# Shaping an antibody around the N-terminus of Bll1572

A methionine, the very first residue of the bacterial Bll1572 protein, lay at the heart of the site studied here. The binder was an antibody Fv. All structures and binding effects below were predicted by computation, not measured in a laboratory.

Target sequence: MITREELYELVWSAPMIKVAEKFDVSGSYLARVCTALRVPRPERGYWAKLAVGKAPKRPALPEPQPGDPIVWSRTDEL

Starting design: VH: QVQLVESGGGLVKPGGSLRLSCVSSGFTDDNFLLSWVRQAPGGGLEWVANIGSYTDLTYYVDSVKGRFTSSRDNTKNSLFLQLNSLRAEDTGIYYCTRFNTRGSNWGQGTLVTVSS VL: DVVLTQSPLSLPVILGQPASISCRSSQSLVNRNGDILFNWFQQRPGQSPRRLIYKVSNRASGVPERFSGSGSGTDFTLEISRVEAEDVGIYYCMQYSYPPWTFGQGTKVEIK

Predicted structure:
């Protein structure tokens, strides 16, 4: 089980495919989890830009709205 | 078999400090959230802190923010809760838990008494 | 904060008879996915809490069939179809749909 806040820190610390490996899911599946939890994730090319000091500022984690899911577990269905 | 063992509770005066420990064994599944939950003398339960399984991210209930700090040492399978600036209302049994959608494991708890 | 209000707070019961505990939430616990992250816990005398029910109505592993949960977005019920002596203890509802995660005040179940 992981919170919105921890997922946000993970996806902005490593490429999606590396983060997805921690949960034994595909990168595309983890992207859907981010969408369901309203967690912004890096766009294509972010890590290449970061390596040369040209990465855009990462967006803030938005405040949850009423009804927004706040946790996810690999055993949960999307 | 998962086991959680808390320690470090005791009697302390207001404004004092304690360090609680939770040692885990039998963990083979990292799909759990680690937490501290306390139980007041009247039986009331309060979720206190939530610790990330993959990061050092910690979340605290407002009543303990700035006073309590949780940390983890994965080399010792240990979770810690540093209790600072203790108040009488912090008195209770402190449980270490691991928790997901379907299941939870709780330690036996460790008693913290804050009294003059 | 989400407030969970249990009723009754003290429940004397008769062995072999049914018992029922209510929990009411100050707001709907239904999230956008249709999930209700609502649990029942049991704490026997001198023991740590254990989970009885998850997601409103699902029995946790090893929980006897005499325990059942039901409810909607704000009103939840734990039922014991035939009370046994081992059912003595304090029962708590709990939600983690919204932070902070909160518990009800507990219902003490004791044999008459």
């Amino acid at each position: 089980m992981i919170t919105r806040e921890e997922l946000y820190e993970l996806v902005w610390s490593a490429p999606m495919i590396k983060v997805a490996e921690k949960f034994d899911v595909s990168g595309s599946y983890l992207a859907r989890v981010c969408t369901a939890l309203r967690v912004p994730r890096p766009e294509r090319g972010y890590w290449a830009k970061l390596a040369v000091g040209k990465a855009p500022k990462r967006p803030a984690l938005p405040e949850p709205q009423p009804g927004d899911p706040i946790v996810w577990s690999r055993t949960d269905e999307l | 078999q998962v086991q959680l063992v808390e320690s470090g509770g005791g009697l302390v005066k207001p404004g004092g400090s304690l360090r609680l420990s939770c040692v885990s064994s039998g963990f083979t599944d990292d799909n759990f959230l680690l937490s501290w939950v306390r139980q007041a003398p009247g039986g009331g339960l309060e979720w206190v802190a939530n610790i990330g399984s993959y990061t050092d991210l910690t979340y605290y209930v407002d009543s303990v923010k700035g006073r309590f700090t949780s940390s983890r040492d994965n080399t010792k399978n240990s979770l810690f809760l540093q209790l600072n600036s203790l108040r009488a209302e912090d008195t209770g049994i402190y449980y270490c838990t691991r928790f997901n959608t379907r299941g939870s494991n709780w330690g036996q708890g460790t008693l913290v008494t804050v009294s003059s | 904060d989400v407030v969970l209000t249990q009723s009754p707070l003290s429940l004397p019961v008769i062995l072999g008879q049914p018992a029922s505990i209510s929990c009411r939430s100050s707001q709907s616990l239904v999230n956008r996915n249709g999930d209700i992250l609502f649990n029942w816990f049991q704490q026997r005398p001198g023991q740590s809490p254990r989970r009885l029910i998850y997601k409103v109505s699902n029995r946790a592993s090893g929980v006897p069939e005499r325990f059942s949960g039901s409810g909607s977005g704000t009103d939840f019920t734990l039922e014991i179809s035939r009370v046994e002596a081992e059912d003595v203890g304090i029962y708590y509802c709990m939600q983690y749909s919204y932070p902070p995660w909160t518990f009800g005040q507990g219902t003490k179940v004791e044999i008459k």

Numbering runs sequentially along each chain. Binder residues are marked heavy or light, and all others belong to the target. In the starting model, both chains surrounded Met1, heavy CDR-H2 lay against the helix bearing Glu6 and Leu10, and the light chain followed the loop from Gly67 to Val71. Each step was compared with the parent, the best design up to that point.

## Step 1: light N33H + light S97E

Following these replacements, the binder was predicted to bind far more weakly, and the parent was kept. Light Asn33 had grazed Pro69, and light Ser97 had brushed Asp68 and Ile70. The variant could not be placed reliably. A glutamate near Asp68 may have been repelled, although the histidine could also have contributed.

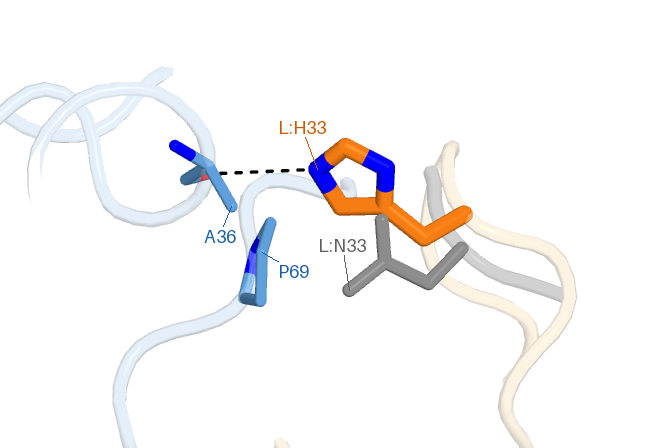
Light N33H near Ala36 and Pro69, with the old side chain gray, the new one orange and target residues blue. Throughout, dashed lines are the polar contacts of just the one model drawn; the text follows the consensus of the predictions, so the two can differ.

## Step 2: heavy N50L + light Y96S

Per the model, this pair probably lowered affinity sharply, so it was dropped. Heavy Asn50 had made no lasting contact, whereas light Tyr96 in CDR-L3 had rested against Met1 and Val71. No dependable binding mode emerged. Serine plausibly left a gap where the ring had covered these nonpolar side chains.

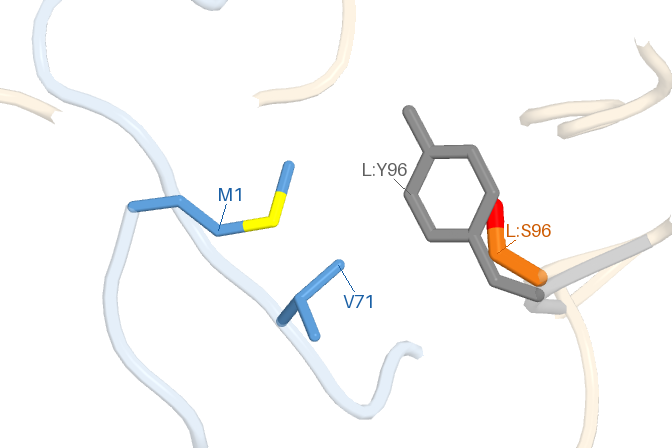
Light Y96S laid onto the parent's pose, with Met1 and Val71.

## Step 3: heavy N31D

The binder bearing heavy N31D was predicted to engage the target more tightly, and it became the parent. Like the asparagine, this CDR-H1 aspartate hydrogen-bonded to Ser73 and the Met1 backbone, but it also nestled against Ser73 and Arg74. It probably helped by bringing negative charge near Arg74 with little change in shape.

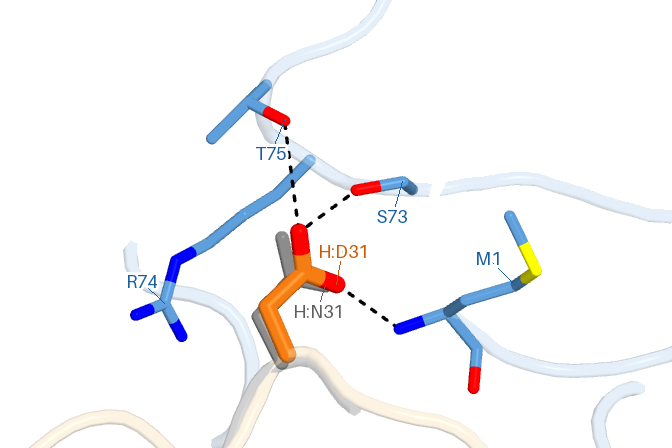
Heavy N31D with Met1, Ser73, Arg74 and Thr75.

## Step 4: heavy G52K + heavy R102G

With these replacements, the modelled interaction was severely undermined, and the parent stood. Heavy Gly52 had only skimmed Glu6, and heavy Arg102 had skimmed Thr75. The variant's position was uncertain. Lysine might seem a natural partner for Glu6, but CDR-H2 may have had no room for it.

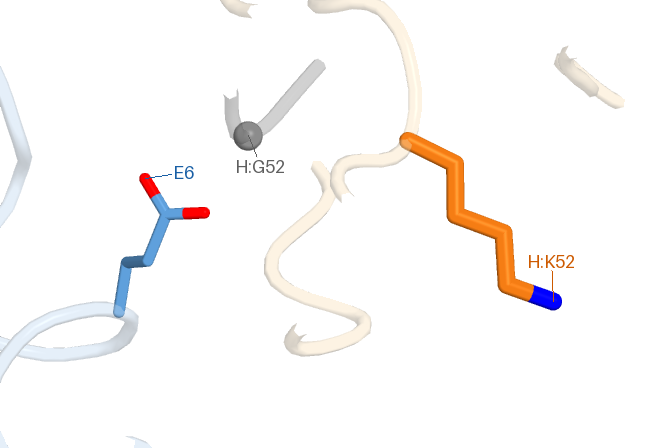
Heavy G52K laid onto the parent's pose, beside Glu6.

## Step 5: heavy L33I + light L37F

In a word, the prediction for this pair was worse, and neither replacement was kept. Heavy Ile33 still touched Met1, and light Phe37 met Val71 more fully than leucine had. However, heavy Ser53 lost its backbone hydrogen bond to Glu6, and heavy Tyr54 lost contact with Lys22. The local gain apparently came at a cost to CDR-H2.

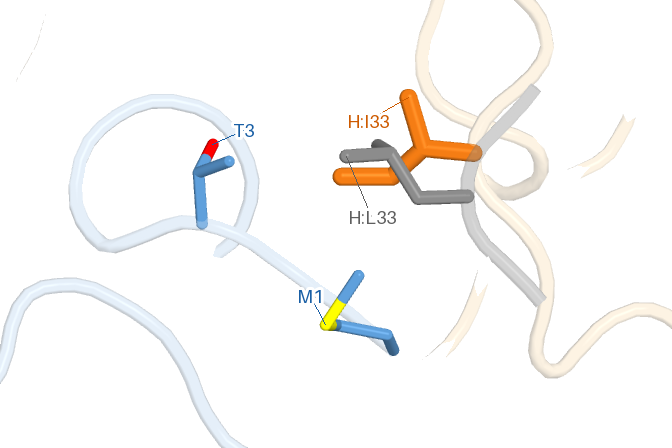
Heavy L33I with Met1 and Thr3.

## Step 6: heavy Y54F + light N31D

Following this pair, predicted binding was weaker, so the parent remained. Heavy Phe54 kept the tyrosine's contacts with Glu6, Leu10 and Phe23 but not Lys22. Light Asp31 settled against Pro69, which asparagine had only grazed, placing a charge on a nonpolar ring. Light Arg32 also came near the like-charged Arg38, and heavy Asp31 fitted less closely against Ser73. Either replacement could have been responsible.

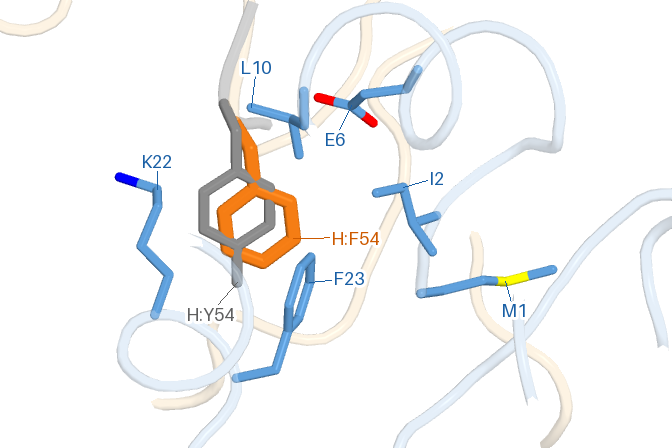
Heavy Y54F with Glu6, Leu10, Lys22 and Phe23.

## Step 7: heavy S53R + heavy N100M

Per the model, these replacements probably reduced affinity greatly, and both were discarded. Heavy Ser53 had hydrogen-bonded to Glu6 through its backbone, and heavy Asn100 in CDR-H3 had lain against Met1. The variant found no convincing placement. Both new side chains were longer, so crowding was a possible cause.

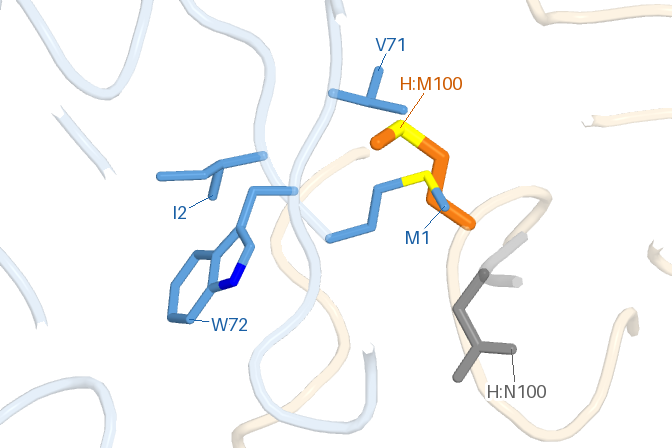
Heavy N100M laid onto the parent's pose, with Met1, Ile2, Val71 and Trp72.

## Step 8: heavy F32S + heavy F99L

The binder bearing this pair was expected to engage the target far less tightly than the parent, which was retained. Heavy Phe99 had pressed against Met1, while heavy Phe32 had touched it lightly. No reliable complex was obtained. Removing both rings may have dismantled the hydrophobic surroundings of the methionine.

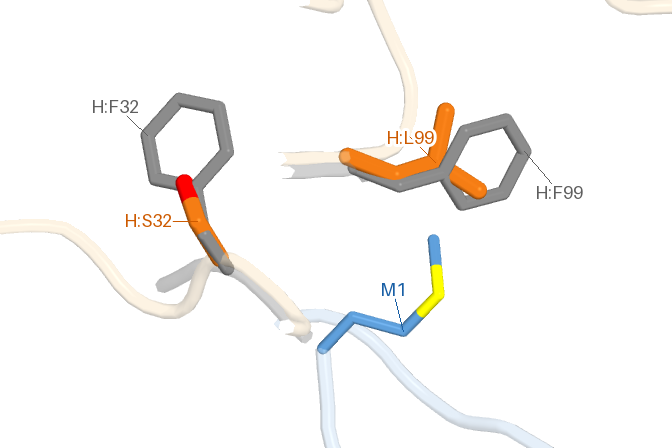
Heavy F99L + heavy F32S around Met1.

## Step 9: heavy D31E + light L37F

These replacements undermined the computed interaction and were not adopted. Heavy Glu31 formed a salt bridge with Arg74 and kept the backbone-to-backbone bond with Met1, but gave up the aspartate's side-chain hydrogen bonds to Ser73 and the Met1 backbone. Light Phe37 again leaned on Val71. The longer acid may have fitted poorly, although the phenylalanine, shared with step 5, was also suspect.

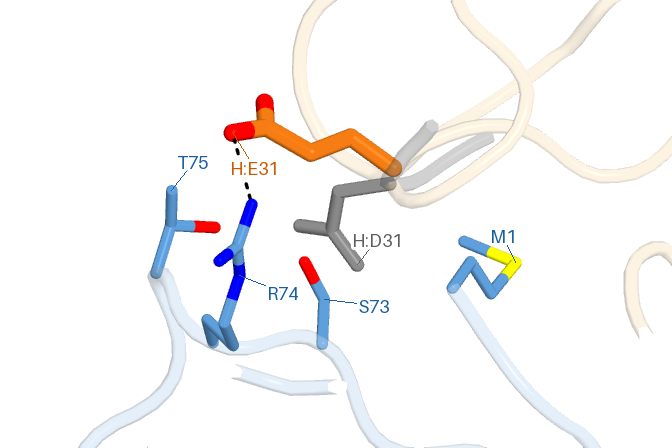
Heavy D31E with Met1, Ser73, Arg74 and Thr75.

## Step 10: heavy S53R + light S97Y

The predicted verdict on this pair was much worse, leaving the parent unchanged. Heavy Arg53 preserved the backbone bond to Glu6 but added no salt bridge. Where serine had brushed Ile70, light Tyr97 lay along Gly67, Asp68 and Ile70 and hydrogen-bonded to the loop's backbone. Meanwhile, light Tyr96 lost Val71, and light Tyr98 lost its bond to Gly67. The new ring seemed to displace its neighbours, though the arginine may also have hurt.

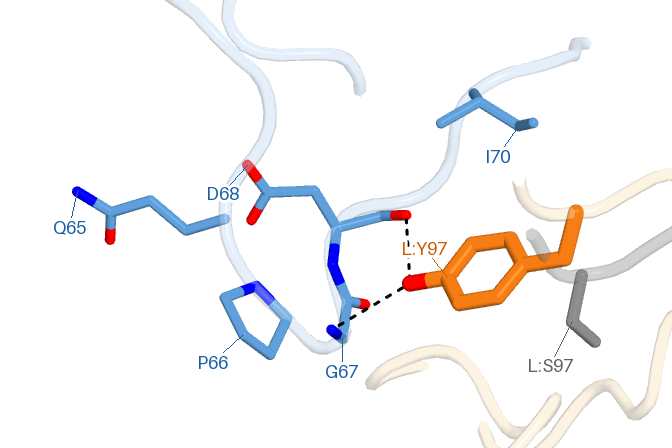
Light S97Y with Gly67, Asp68 and Ile70.

## Step 11: heavy D29N + heavy T55F

Following these replacements, the binder was predicted to bind more weakly, and the parent stayed. Neutralizing heavy Asp29 removed its salt bridge with Arg74. Heavy Phe55 touched Glu9 and Leu10 and kept the backbone bond to Glu6, but lacked threonine's hydroxyl bond to that glutamate. Either polar loss could have explained the decline.

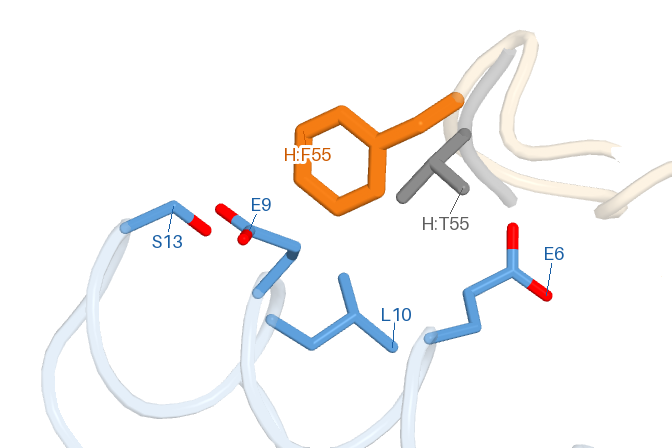
Heavy T55F with Glu6, Glu9, Leu10 and Ser13.

## Step 12: heavy L57V + light N31L

Per the model, this pair probably boosted affinity greatly, and the variant became the parent. Heavy Val57 in CDR-H2 retained contact with Glu5 and Glu6 and added Glu9. Light Leu31 in CDR-L1 rested firmly against Gly67 and Pro69, which asparagine had only grazed. A nonpolar side chain plausibly suited this glycine and proline surface, but the credit could not be divided.

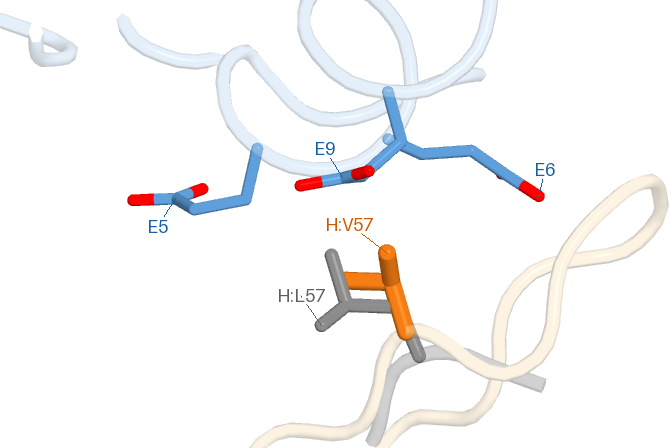
Heavy L57V with Glu5, Glu6 and Glu9.

## Step 13: heavy L34P + heavy Y54F

The binder bearing these replacements was predicted to engage the target more tightly, and both were carried forward. Neither leucine nor proline at heavy position 34 made steady target contact. Heavy Phe54 kept all the tyrosine's contacts, this time including Lys22, and heavy Arg102 settled against Thr75. These contacts did not clearly explain the gain, but they suggested that the ring could work without its hydroxyl.

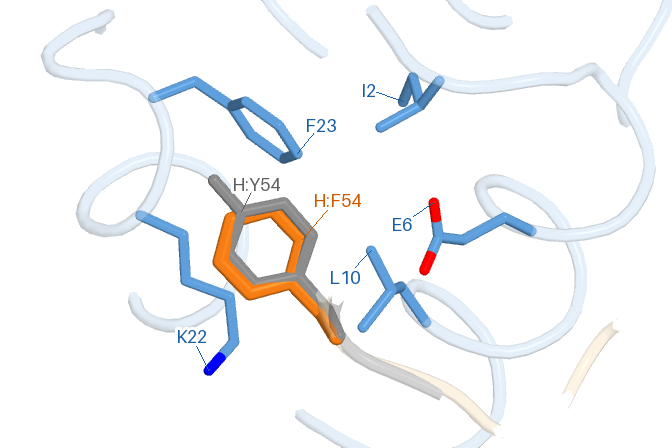
Heavy Y54F with Ile2, Glu6, Leu10, Lys22 and Phe23.

## Step 14: light P99Q

With light P99Q, the modelled interaction was essentially undisturbed, so the parent was kept. Glutamine lay against Ile70 as proline had, although heavy Arg102 lost its contact with Thr75. This CDR-L3 position apparently did not depend on proline's rigid ring.

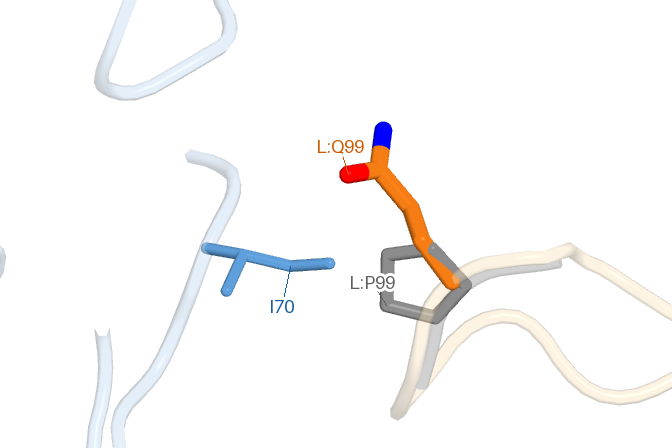
Light P99Q beside Ile70.

## Step 15: heavy F54Y + heavy T101I

In a word, the prediction for this pair was neutral, and the parent remained. Heavy Tyr54 added contact with Ile2. Heavy Ile101 touched Ser73 and Asp76 but lacked threonine's hydrogen bond to Asp76. The Arg74 salt bridge passed from heavy Asp29 to heavy Asp30, and heavy Asp31 traded a bond to the Arg74 backbone for one to Thr75. Gains and losses seemed to balance.

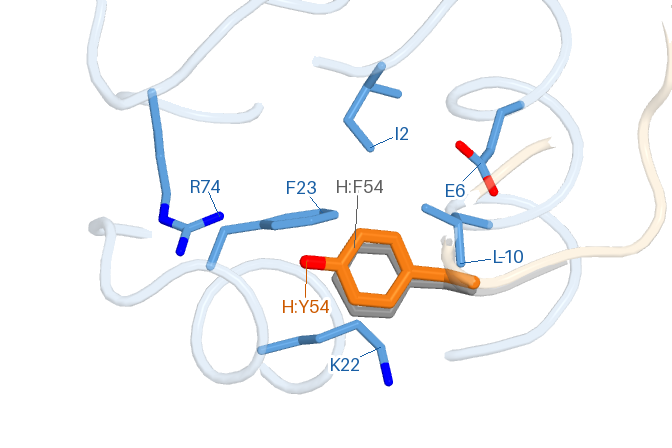
Heavy F54Y with Ile2, Glu6, Leu10, Lys22 and Phe23.

## Step 16: heavy T55E

Following heavy T55E, predicted binding was weaker, and threonine was retained. Glutamate kept the backbone bond to Glu6 and touched Glu6, Glu9 and Leu10, but lost the side-chain hydrogen bond, as phenylalanine had in step 11. That loss, with an added acid among acids, probably outweighed a new salt bridge between light Lys55 and Asp76.

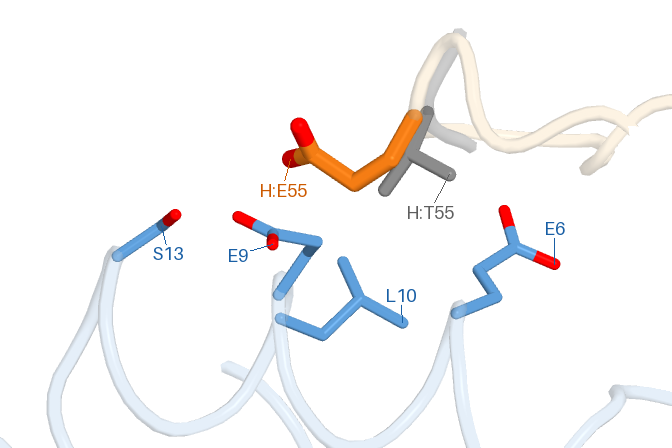
Heavy T55E with Glu6, Glu9, Leu10 and Ser13.

## Step 17: light L31R + light Y98H

Per the model, these replacements probably lowered affinity, and they were set aside. Light Arg31 still touched Gly67 and hydrogen-bonded to the Asp68 backbone, but left Pro69. Light Tyr98 had lain against Gly67 and bonded to its backbone, whereas histidine made no lasting contact. Both changes may have loosened the hold on this loop.

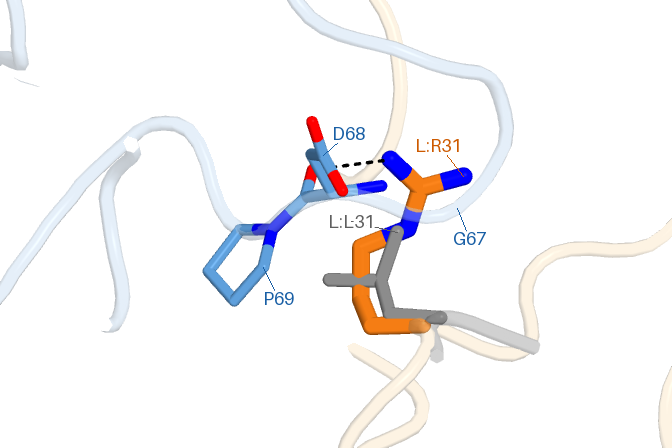
Light L31R with Gly67, Asp68 and Pro69.

## Step 18: heavy G52D + heavy N100Y

The binder bearing this pair was expected to engage the target far less tightly, and the parent stood. Heavy Gly52 had skimmed Glu6, and heavy Asn100 had brushed Met1 and Ser73. The variant could not be positioned with confidence. Together with steps 4 and 7, this suggested limited room at one or both positions.

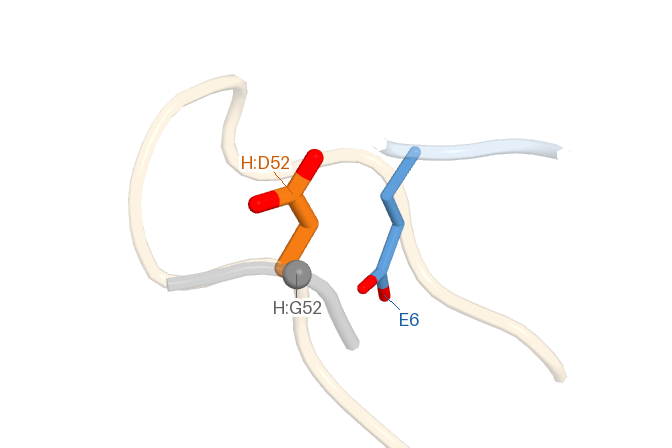
Heavy G52D beside Glu6.

## The resulting design

The best design came from step 13 and carried heavy N31D + heavy L34P + heavy Y54F + heavy L57V + light N31L. Its interface was modelled with confidence, and it was predicted to bind far better than the starting design.

Final design: VH: QVQLVESGGGLVKPGGSLRLSCVSSGFTDDDFLPSWVRQAPGGGLEWVANIGSFTDVTYYVDSVKGRFTSSRDNTKNSLFLQLNSLRAEDTGIYYCTRFNTRGSNWGQGTLVTVSS VL: DVVLTQSPLSLPVILGQPASISCRSSQSLVLRNGDILFNWFQQRPGQSPRRLIYKVSNRASGVPERFSGSGSGTDFTLEISRVEAEDVGIYYCMQYSYPPWTFGQGTKVEIK

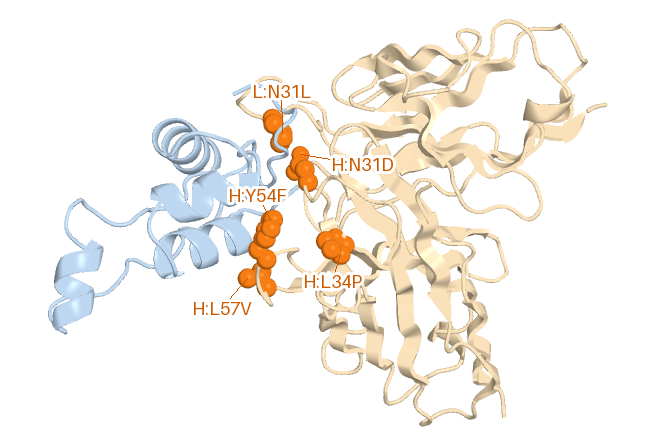
The whole final complex, with the target pale blue, the binder pale orange and side chains that differ from the start as orange spheres.

## What the target wanted

Around Met1, the predictions favored a hydrophobic enclosure of heavy Leu33, heavy Phe99 and light Tyr96. A short acid at heavy position 31 bonded to the Met1 backbone and lay beside Arg74, which paired with heavy Asp29.

On the helical face, they favored backbone bonds from CDR-H2 to Glu6, an aromatic ring at heavy 54 against Leu10 and Phe23, a hydroxyl at heavy 55 for Glu6, and a compact valine at heavy 57. Along the loop, they favored nonpolar light Leu31 over Gly67 and Pro69, light Arg32 paired with Asp68, light Tyr98 at Gly67 and light Trp101 against Val71.

The predictions disfavored an acid at heavy 55. On the weaker evidence of paired replacements, they also disfavored removing rings around Met1, charging light 31, and enlarging heavy 52, 53 or 100 or light 37 or 97. New contacts seemed to help only when the established ones survived.